User: The target is a chemoreceptor zinc-binding domain-containing protein from Adhaeribacter, possibly just one domain: MEFLNHQLKLAVTKHFLFKSKVKSFVYGVDTPLEPILDHRQCNFGIWIKDFGFPLYGHIPAMQELGKVHEEIHDYATYLVNLKKANKDEEAITGLVGLEERADHIIRLLQVIQAKLTA

The starting binder is a nanobody, numbered sequentially: QVQLAETGGGLVQPGGARTLSCAASESLSLGYKLGWYRQAPGKPRELVAEINGSGSTYYGDSLKGRFTISRDNAANTVNLQMNNLAPEDTALYYCNARDIRGIPPTNYWGQGTQVTVSS

Co-folded model of the target and the binder:
Amino acid sequence: MEFLNHQLKLAVTKHFLFKSKVKSFVYGVDTPLEPILDHRQCNFGIWIKDFGFPLYGHIPAMQELGKVHEEIHDYATYLVNLKKANKDEEAITGLVGLEERADHIIRLLQVIQAKLTA
Amino acid sequence: QVQLAETGGGLVQPGGARTLSCAASESLSLGYKLGWYRQAPGKPRELVAEINGSGSTYYGDSLKGRFTISRDNAANTVNLQMNNLAPEDTALYYCNARDIRGIPPTNYWGQGTQVTVSS
């Protein structure tokens, strides 16, 4: 239980940092985004592959977490590409979509935690 | 509402090469991740290759080095160059366009094109 609560807190913290870095880049701050744009290379993505699926893959919310995690990285890459293409207003407008995907990840983590403590 | 049409399949000799092409019915923006998948009889559909709006690519683990995905935004096509084909590459190959801007993303699929590598 304590190990899982620590992993959840770490995942939330890393997710906030990822979101913050993408927002900074979209607003024009020169922020390094590698490797966090590739869902397969970010620390949370590695945790999902190496621990999440093997231990908790029987929980439907864990499978959905894997999908939404890939989706937020794809969406973040889209925003970065808009910014690089000088479509600043579209990138800024799109930040709400980043927030929505981030919130979904948190809800899924809470569902997984609830299943494990029940 | 994107329609996808694959071409380029057929019978090929072992060690041979083939290019699959997928034409999209409308222009695809930076918001699309494009890909090729395949399904052999009795097996689940598996990712072969994908390419995002910036041109970054990813390949299925067993296919790296032999296959190359590319996209031509002016022609609205995504292509798969397959080299050194072997009988285990025999499958129905599907084109996929995923609009990643949606929640959940919308997937569009072609009808598939058969590639058969003679043994």

Where does it sit?

Reply: Against a mostly helical surface including the target's Arg40, Glu70, Asp74, Tyr78, Asn81 and Arg101. All structures and binding effects here are model predictions, untested by experiment. Substituted residues are the binder's, and their contact partners are the target's.

User: Take glutamine in place of Ser54 and Tyr58, and lysine in place of Arg98 and Pro105. These respectively graze Asn81, pack on Arg40, pair with Glu70 and rest on Glu71.

Reply: The predicted effect is strongly negative. No reliable pose emerges, so the cause is unclear.

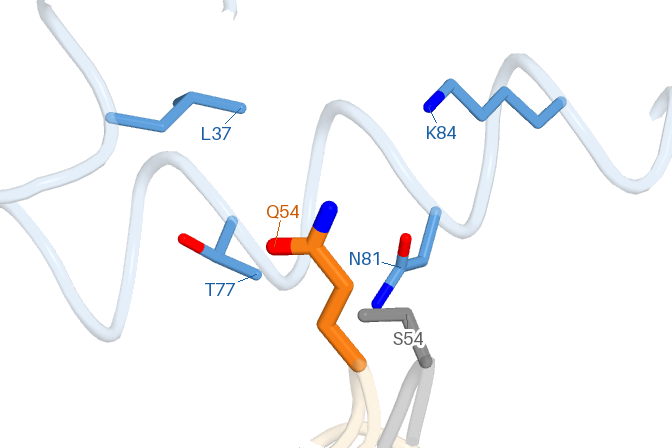
Glutamine in place of Ser54 near Leu37, Thr77 and Asn81, with the old side chain gray, the new orange and target residues blue. In every panel, a dashed line is a polar contact in that particular model; only those that persist from model to model count as bonds in the text.

User: What about alanine in place of Gly31, glycine in place of Lys33 and tyrosine in place of Arg98? Gly31 grazes Tyr78, Lys33 salt-bridges Glu70 and Asp74, and Arg98 pairs with Glu70.

Reply: This is computed to be highly unfavorable, with no dependable pose. Removing positive charges facing an acidic patch may be responsible.

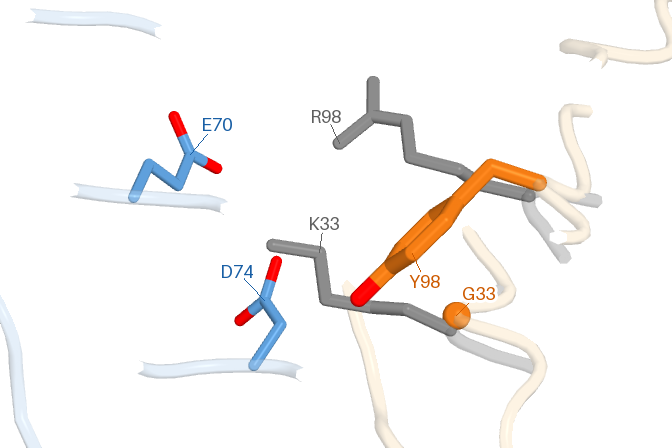
Tyrosine in place of Arg98 and glycine in place of Lys33, overlaid on the earlier pose by Glu70 and Asp74.

User: Try isoleucine in place of Leu30, serine in place of Gly53 and valine in place of Ile100. Leu30 packs on Tyr78 and Asn81, Gly53 grazes Asn81, and Ile100 covers Asp74, Tyr75 and Tyr78.

Reply: The predicted effect is positive, making this the working design. Ile30 adds Leu82, Ser53 hydrogen-bonds to Asn81, and Val100 gives up Tyr75. The added packing and hydrogen bond may both help.

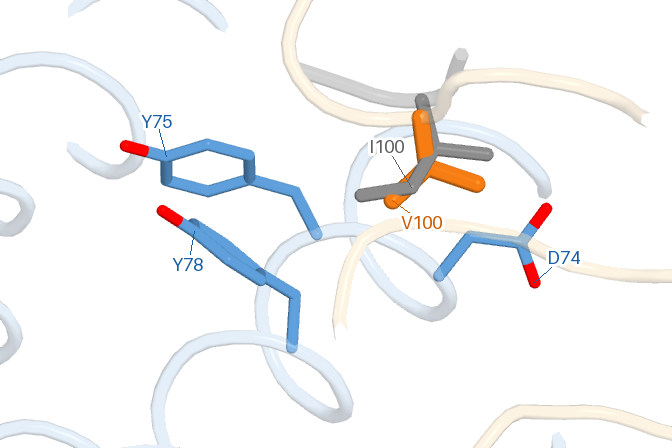
Valine in place of Ile100, beside Asp74, Tyr75 and Tyr78.

User: And threonine in place of Ser54, serine in place of Val100 and valine in place of Ile103? Ser54 brushes Thr77 and Asn81, Val100 meets Asp74 and Tyr78, and Ile103 meets Glu100 and Arg101.

Reply: A large negative effect is predicted. Thr54 only grazes Asn81, Ser100 loses Tyr78, and Val103 scarcely reaches Arg101. Smaller CDR3 side chains probably leave too little packing.

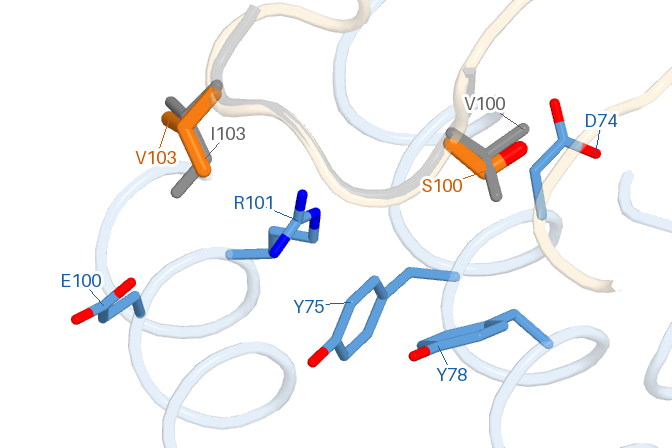
Serine in place of Val100 and valine in place of Ile103, near the target's Tyr78, Glu100 and Arg101.

User: Consider tryptophan in place of Ser54, asparagine in place of Ser56, alanine in place of Val100 and methionine in place of Arg101. The serines touch lightly; the other two pack on Tyr78.

Reply: The candidate is computed to be very unfavorable, and its placement is uncertain. Weaker packing on Tyr78 is one possible cause.

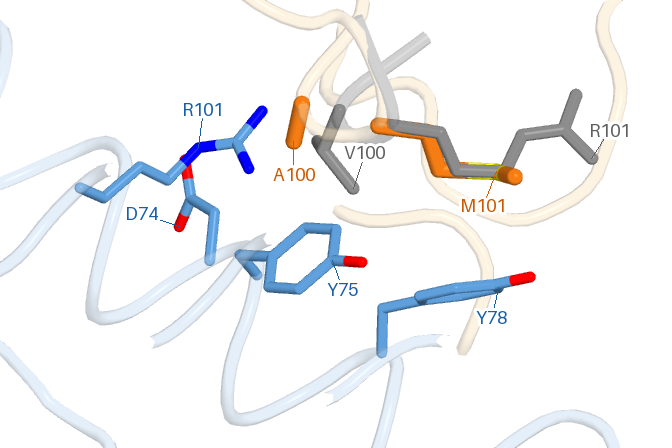
Alanine in place of Val100 and methionine in place of Arg101, near Asp74, Tyr75 and Tyr78.

User: Suppose methionine in place of Ile30, aspartate in place of Gly102 and Ile103, and arginine in place of Pro105. Ile30 packs around Tyr78, residues 102 and 103 contact Arg101, and Pro105 meets Glu71.

Reply: The predicted effect is sharply negative. Met30 keeps its contacts and Arg105 salt-bridges Glu64 and Glu71, but neither aspartate holds the target. Charge apparently cannot replace the lost backbone hydrogen bond and packing.

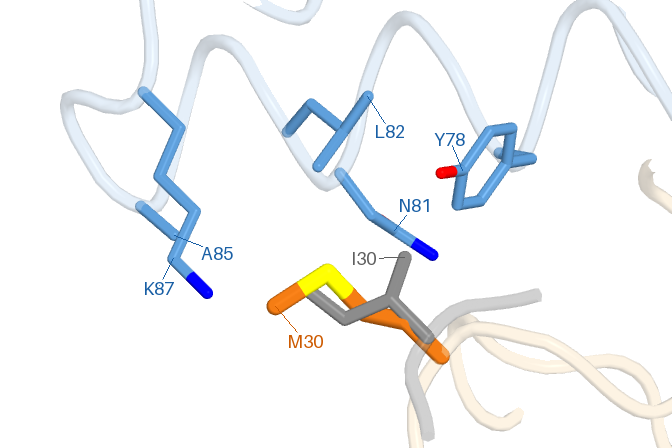
Methionine in place of Ile30, near Tyr78, Asn81 and Leu82.

User: How about phenylalanine in place of Ser56, aspartate in place of Tyr58, isoleucine in place of Val100 and lysine in place of Arg101? The first grazes Glu34, the second meets Arg40, and the others meet Tyr78.

Reply: It is computed to be unfavorable. Phe56 reaches Leu37 and Asp38, Asp58 pairs with Arg40, Ile100 regains Tyr75, and Lys101 keeps Tyr78. The binder's Glu50 and Arg98 lose their salt bridges, though the contacts give no clear explanation.

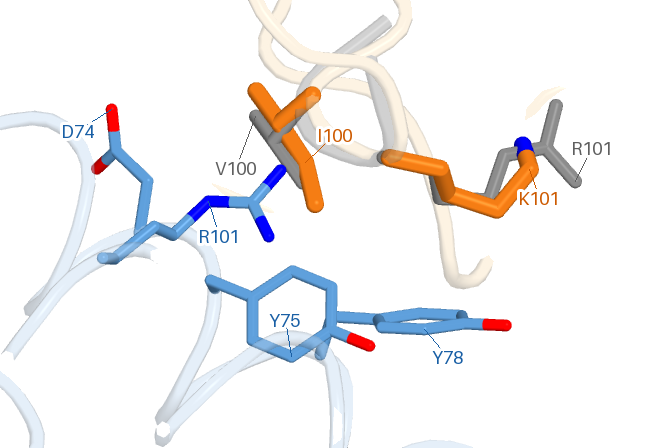
Isoleucine in place of Val100 and lysine in place of Arg101, near Asp74, Tyr75 and Tyr78.

User: Take threonine in place of Leu28, valine in place of Ser56 and asparagine in place of Tyr58. Leu28 has no stable contact, Ser56 grazes Glu34, and Tyr58 rests on Arg40.

Reply: The predicted effect is positive, and this becomes the working design. Thr28 stays free, Val56 packs on Leu37 and Asp38, and Asn58 hydrogen-bonds to Arg40. The binder's Asn52 and Ser54 also engage Leu37, and Ser54 bonds to Asn81. A closer CDR2 fit seems to outweigh losing those same salt bridges.

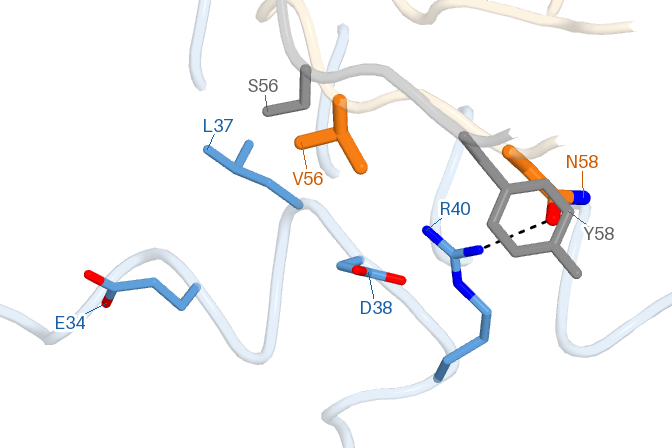
Valine in place of Ser56 and asparagine in place of Tyr58, by Leu37, Asp38 and Arg40.

User: What about valine in place of Ile30, arginine in place of Lys33 and isoleucine in place of Ser54? Ile30 and Ser54 both contact Asn81, while Lys33 bridges Glu70 and Asp74.

Reply: This is computed to be strongly unfavorable. Val30 keeps only Tyr78, Arg33 pairs only with Asp74, and Ile54 packs against Asn81 but cannot hydrogen-bond through its side chain. The lost polar contacts may matter.

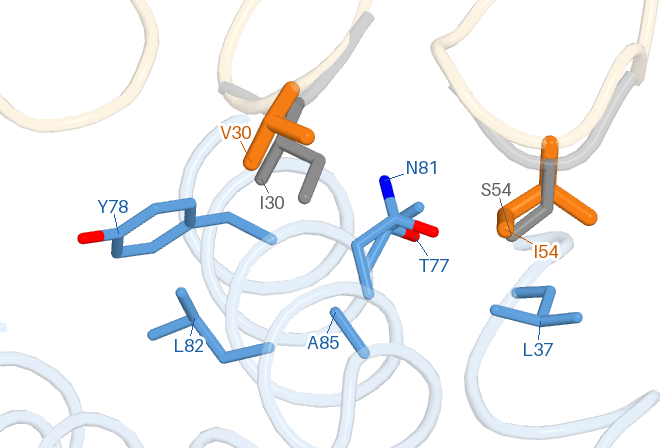
Isoleucine in place of Ser54 and valine in place of Ile30, near Leu37, Tyr78 and Asn81.

User: And alanine in place of Ser54, threonine in place of Val100 and leucine in place of Pro105? These currently contact Leu37 and Asn81, Asp74 and Arg101, and Glu71, respectively.

Reply: Here the predicted effect is negative. Leu105 keeps Glu71, but Ala54 loses the hydrogen bond to Asn81 and Thr100 the backbone bond to Arg101, plausibly loosening both loops.

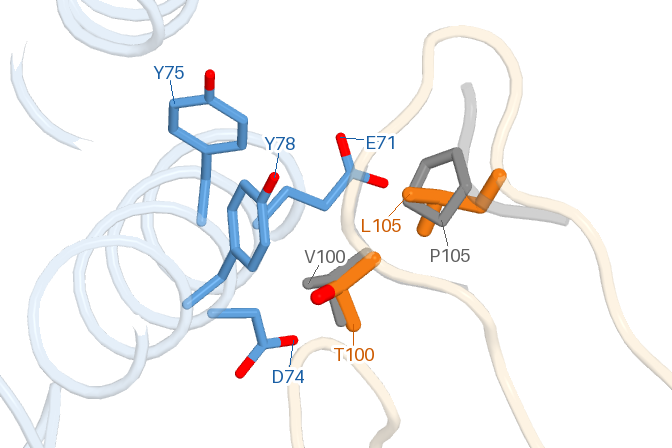
Threonine in place of Val100 and leucine in place of Pro105, near Glu71, Asp74 and Tyr78.

User: Try histidine in place of Lys33, glutamate in place of Asn58 and leucine in place of Pro105. They contact Glu70 and Asp74, Arg40, and Glu71, respectively.

Reply: The predicted effect is heavily negative, without a trustworthy pose. Histidine, shorter and mostly neutral, probably suits the acidic patch poorly.

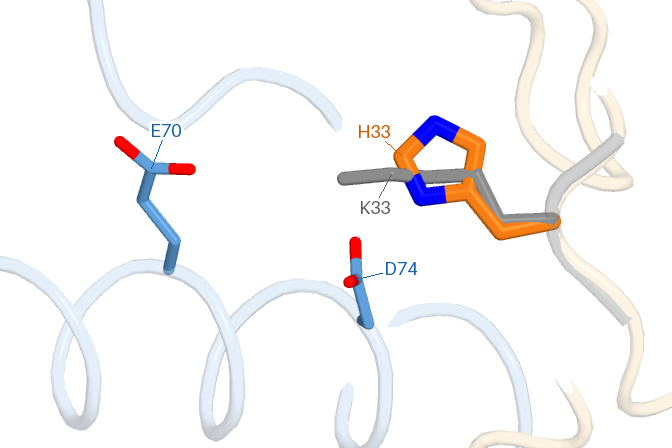
Histidine in place of Lys33, by Glu70 and Asp74.

User: Consider valine in place of Gly31, tryptophan in place of Thr57 and methionine in place of Val100. Gly31 grazes Tyr78, while the other backbones bond to Arg40 and Arg101.

Reply: It is computed to be very unfavorable. Val31 packs on Tyr78, Trp57 on Arg40 and Met100 on Asp74, but both backbone bonds vanish and CDR2 leaves Leu37. The bulkier residues may displace the loops.

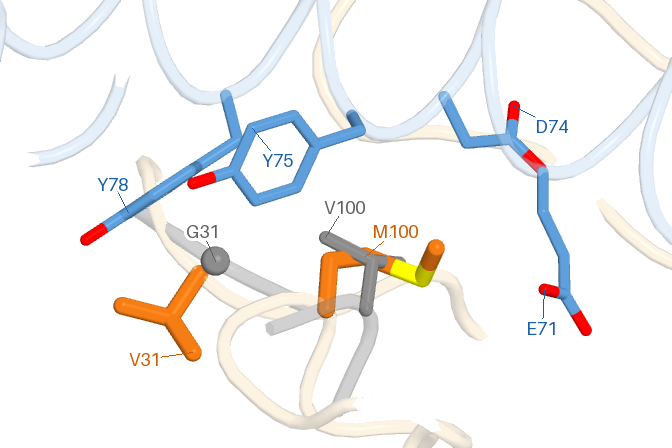
Methionine in place of Val100 and valine in place of Gly31, near Asp74, Tyr75 and Tyr78.

User: Suppose glutamate in place of Asn52, and phenylalanine in place of Asn58 and Ile103. The asparagines hydrogen-bond to Leu37's backbone and Arg40; Ile103 packs on Arg101.

Reply: A strongly negative effect is predicted. Phe58 rests on Arg40 and Phe103 adds Glu100 and His104, but Glu52 lies near Asp74. Repulsion there may explain why CDR2 again leaves Leu37.

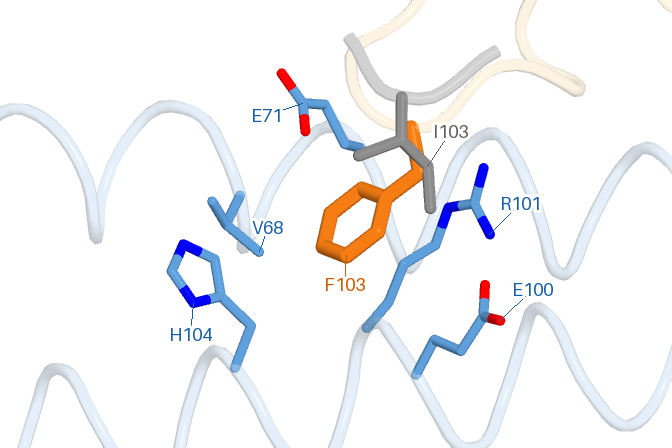
Phenylalanine in place of Ile103, by the target's Glu100, Arg101 and His104.

User: How about tyrosine in place of Arg101, isoleucine in place of Gly102 and methionine in place of Pro105? The first packs on Tyr78, the first two backbones bond to the target's Arg101, and Pro105 meets Glu71.

Reply: This is computed to be highly unfavorable, with no settled pose. Replacing glycine and proline could distort CDR3.

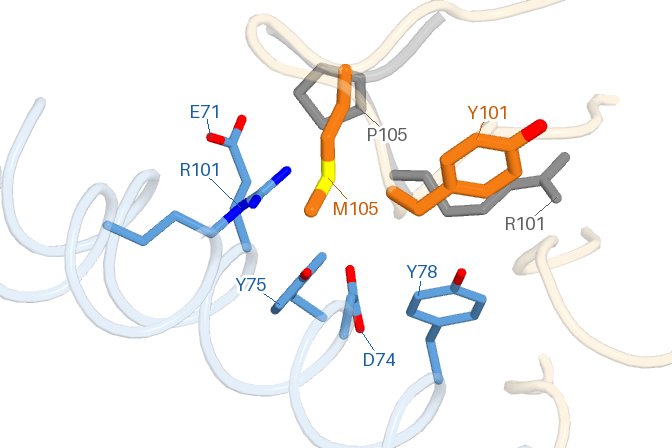
Tyrosine in place of Arg101 and methionine in place of Pro105, near Glu71, Tyr78 and the target's Arg101.

User: Take valine in place of Ile30, serine in place of Asn52 and lysine in place of Arg101. Ile30 meets Tyr78 and Asn81, Asn52 bonds to Leu37, and Arg101 packs on Tyr78.

Reply: The predicted effect is about neutral, so the working design stays. Val30 loses Asn81, Ser52 merely brushes Thr77, Lys101 keeps its contacts, and the binder's Ser54 stops bonding to Asn81. Those lost contacts appear dispensable in this combination.

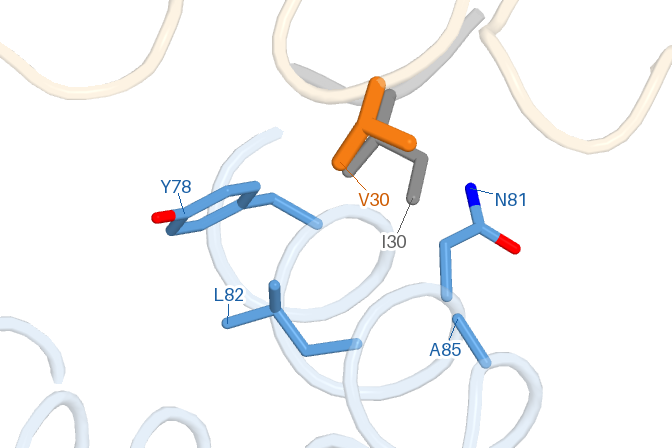
Valine in place of Ile30, near Tyr78, Asn81 and Leu82.

User: What about valine in place of Gly31 and Thr106, tyrosine in place of Ser54 and aspartate in place of Asn107? Gly31 grazes Tyr78, Ser54 contacts Leu37 and Asn81, and the others lack stable contacts.

Reply: The candidate is computed to be favorable and becomes the working design. Val31 packs on Tyr78, while Tyr54 covers Leu37, Thr77, Val80 and Asn81 and keeps the hydrogen bond. CDR1's backbone also bonds to Asn81; Val106 and Asp107 remain free. Tyrosine's ring and hydroxyl plausibly suit this mixed surface, though no substitution is isolated.

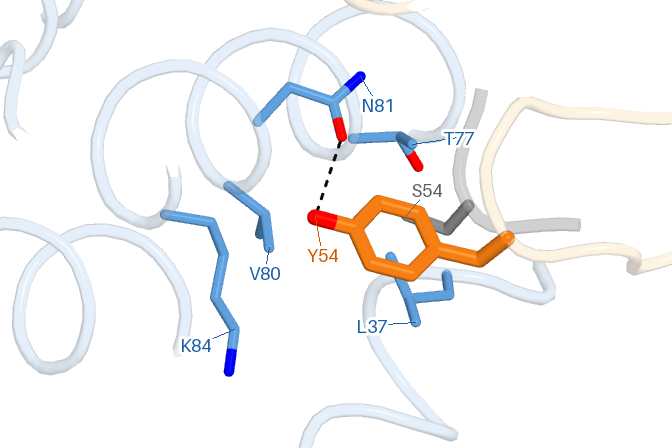
Tyrosine in place of Ser54, among Leu37, Thr77, Val80 and Asn81.

User: And isoleucine in place of Val31, threonine in place of Val56, tyrosine in place of Asn58 and proline in place of Arg101? Val31 and Arg101 meet Tyr78, Val56 meets Leu37 and Asp38, and Asn58 now only grazes Arg40.

Reply: The predicted effect is strongly negative. Pro101 keeps its contacts and Tyr58 packs on Arg40, but Ile31 hardly reaches Tyr78 and Thr56 loses Leu37. CDR1 also loses its backbone bonds to Asn81, suggesting a poorer fit.

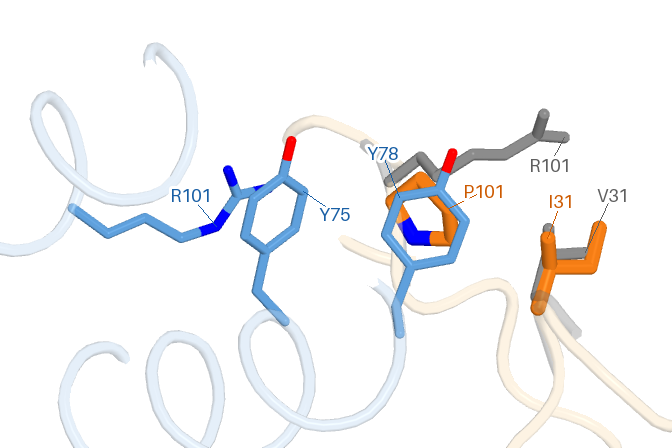
Proline in place of Arg101 and isoleucine in place of Val31, near Tyr75, Tyr78 and the target's Arg101.

User: Try glutamine in place of Ile30, tyrosine in place of Val56 and glutamate in place of Pro105. They pack on Tyr78 and Asn81, Leu37 and Asp38, and Glu71, respectively.

Reply: It is computed to be very unfavorable, with no convincing pose. Crowding at Leu37 or repulsion from Glu71 could contribute.

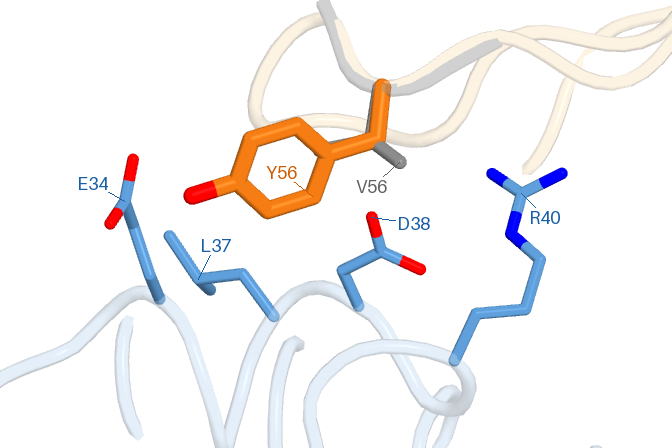
Tyrosine in place of Val56, overlaid on the earlier pose by Leu37, Asp38 and Arg40.

User: Which design comes out best?

Reply: The one carrying Thr28, Ile30, Val31, Ser53, Tyr54, Val56, Asn58, Val100, Val106 and Asp107, with a confidently modelled interface and a large predicted gain over the start: QVQLAETGGGLVQPGGARTLSCAASESTSIVYKLGWYRQAPGKPRELVAEINSYGVTNYGDSLKGRFTISRDNAANTVNLQMNNLAPEDTALYYCNARDVRGIPPVDYWGQGTQVTVSS

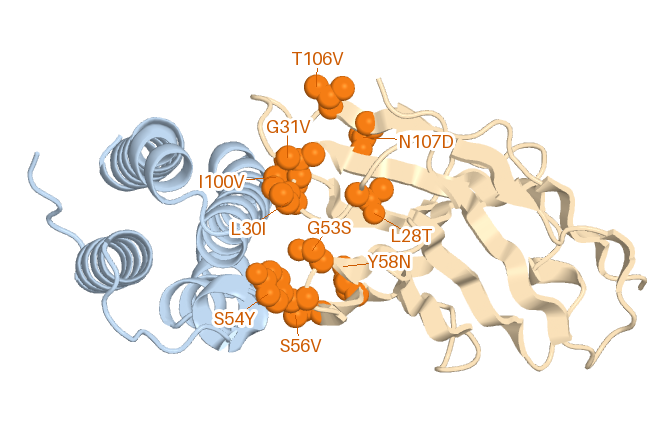
The final complex, with the target pale blue, the binder pale orange and side chains that differ from the start as orange spheres.

User: What does this target want from a binder?

Reply: The predictions favor compact hydrophobic residues at binder positions 30, 31 and 100 around the target's Tyr78, and Lys33 against its Asp74. In CDR2, they favor Ser53 and Tyr54 hydrogen-bonding to Asn81, with Tyr54 and Val56 covering Leu37. In CDR3, they favor keeping Gly102, Ile103 and Pro105, with the loop's backbone bonded to the target's Arg101.

Since substitutions come in groups, the cautions are tentative. The predictions argue against replacing Lys33, putting polar or very small residues at 100, placing acids at 52, 102 or 103, and adding bulk that pulls CDR2 off Leu37. Extra salt bridges do not appear to compensate for lost packing and backbone hydrogen bonds.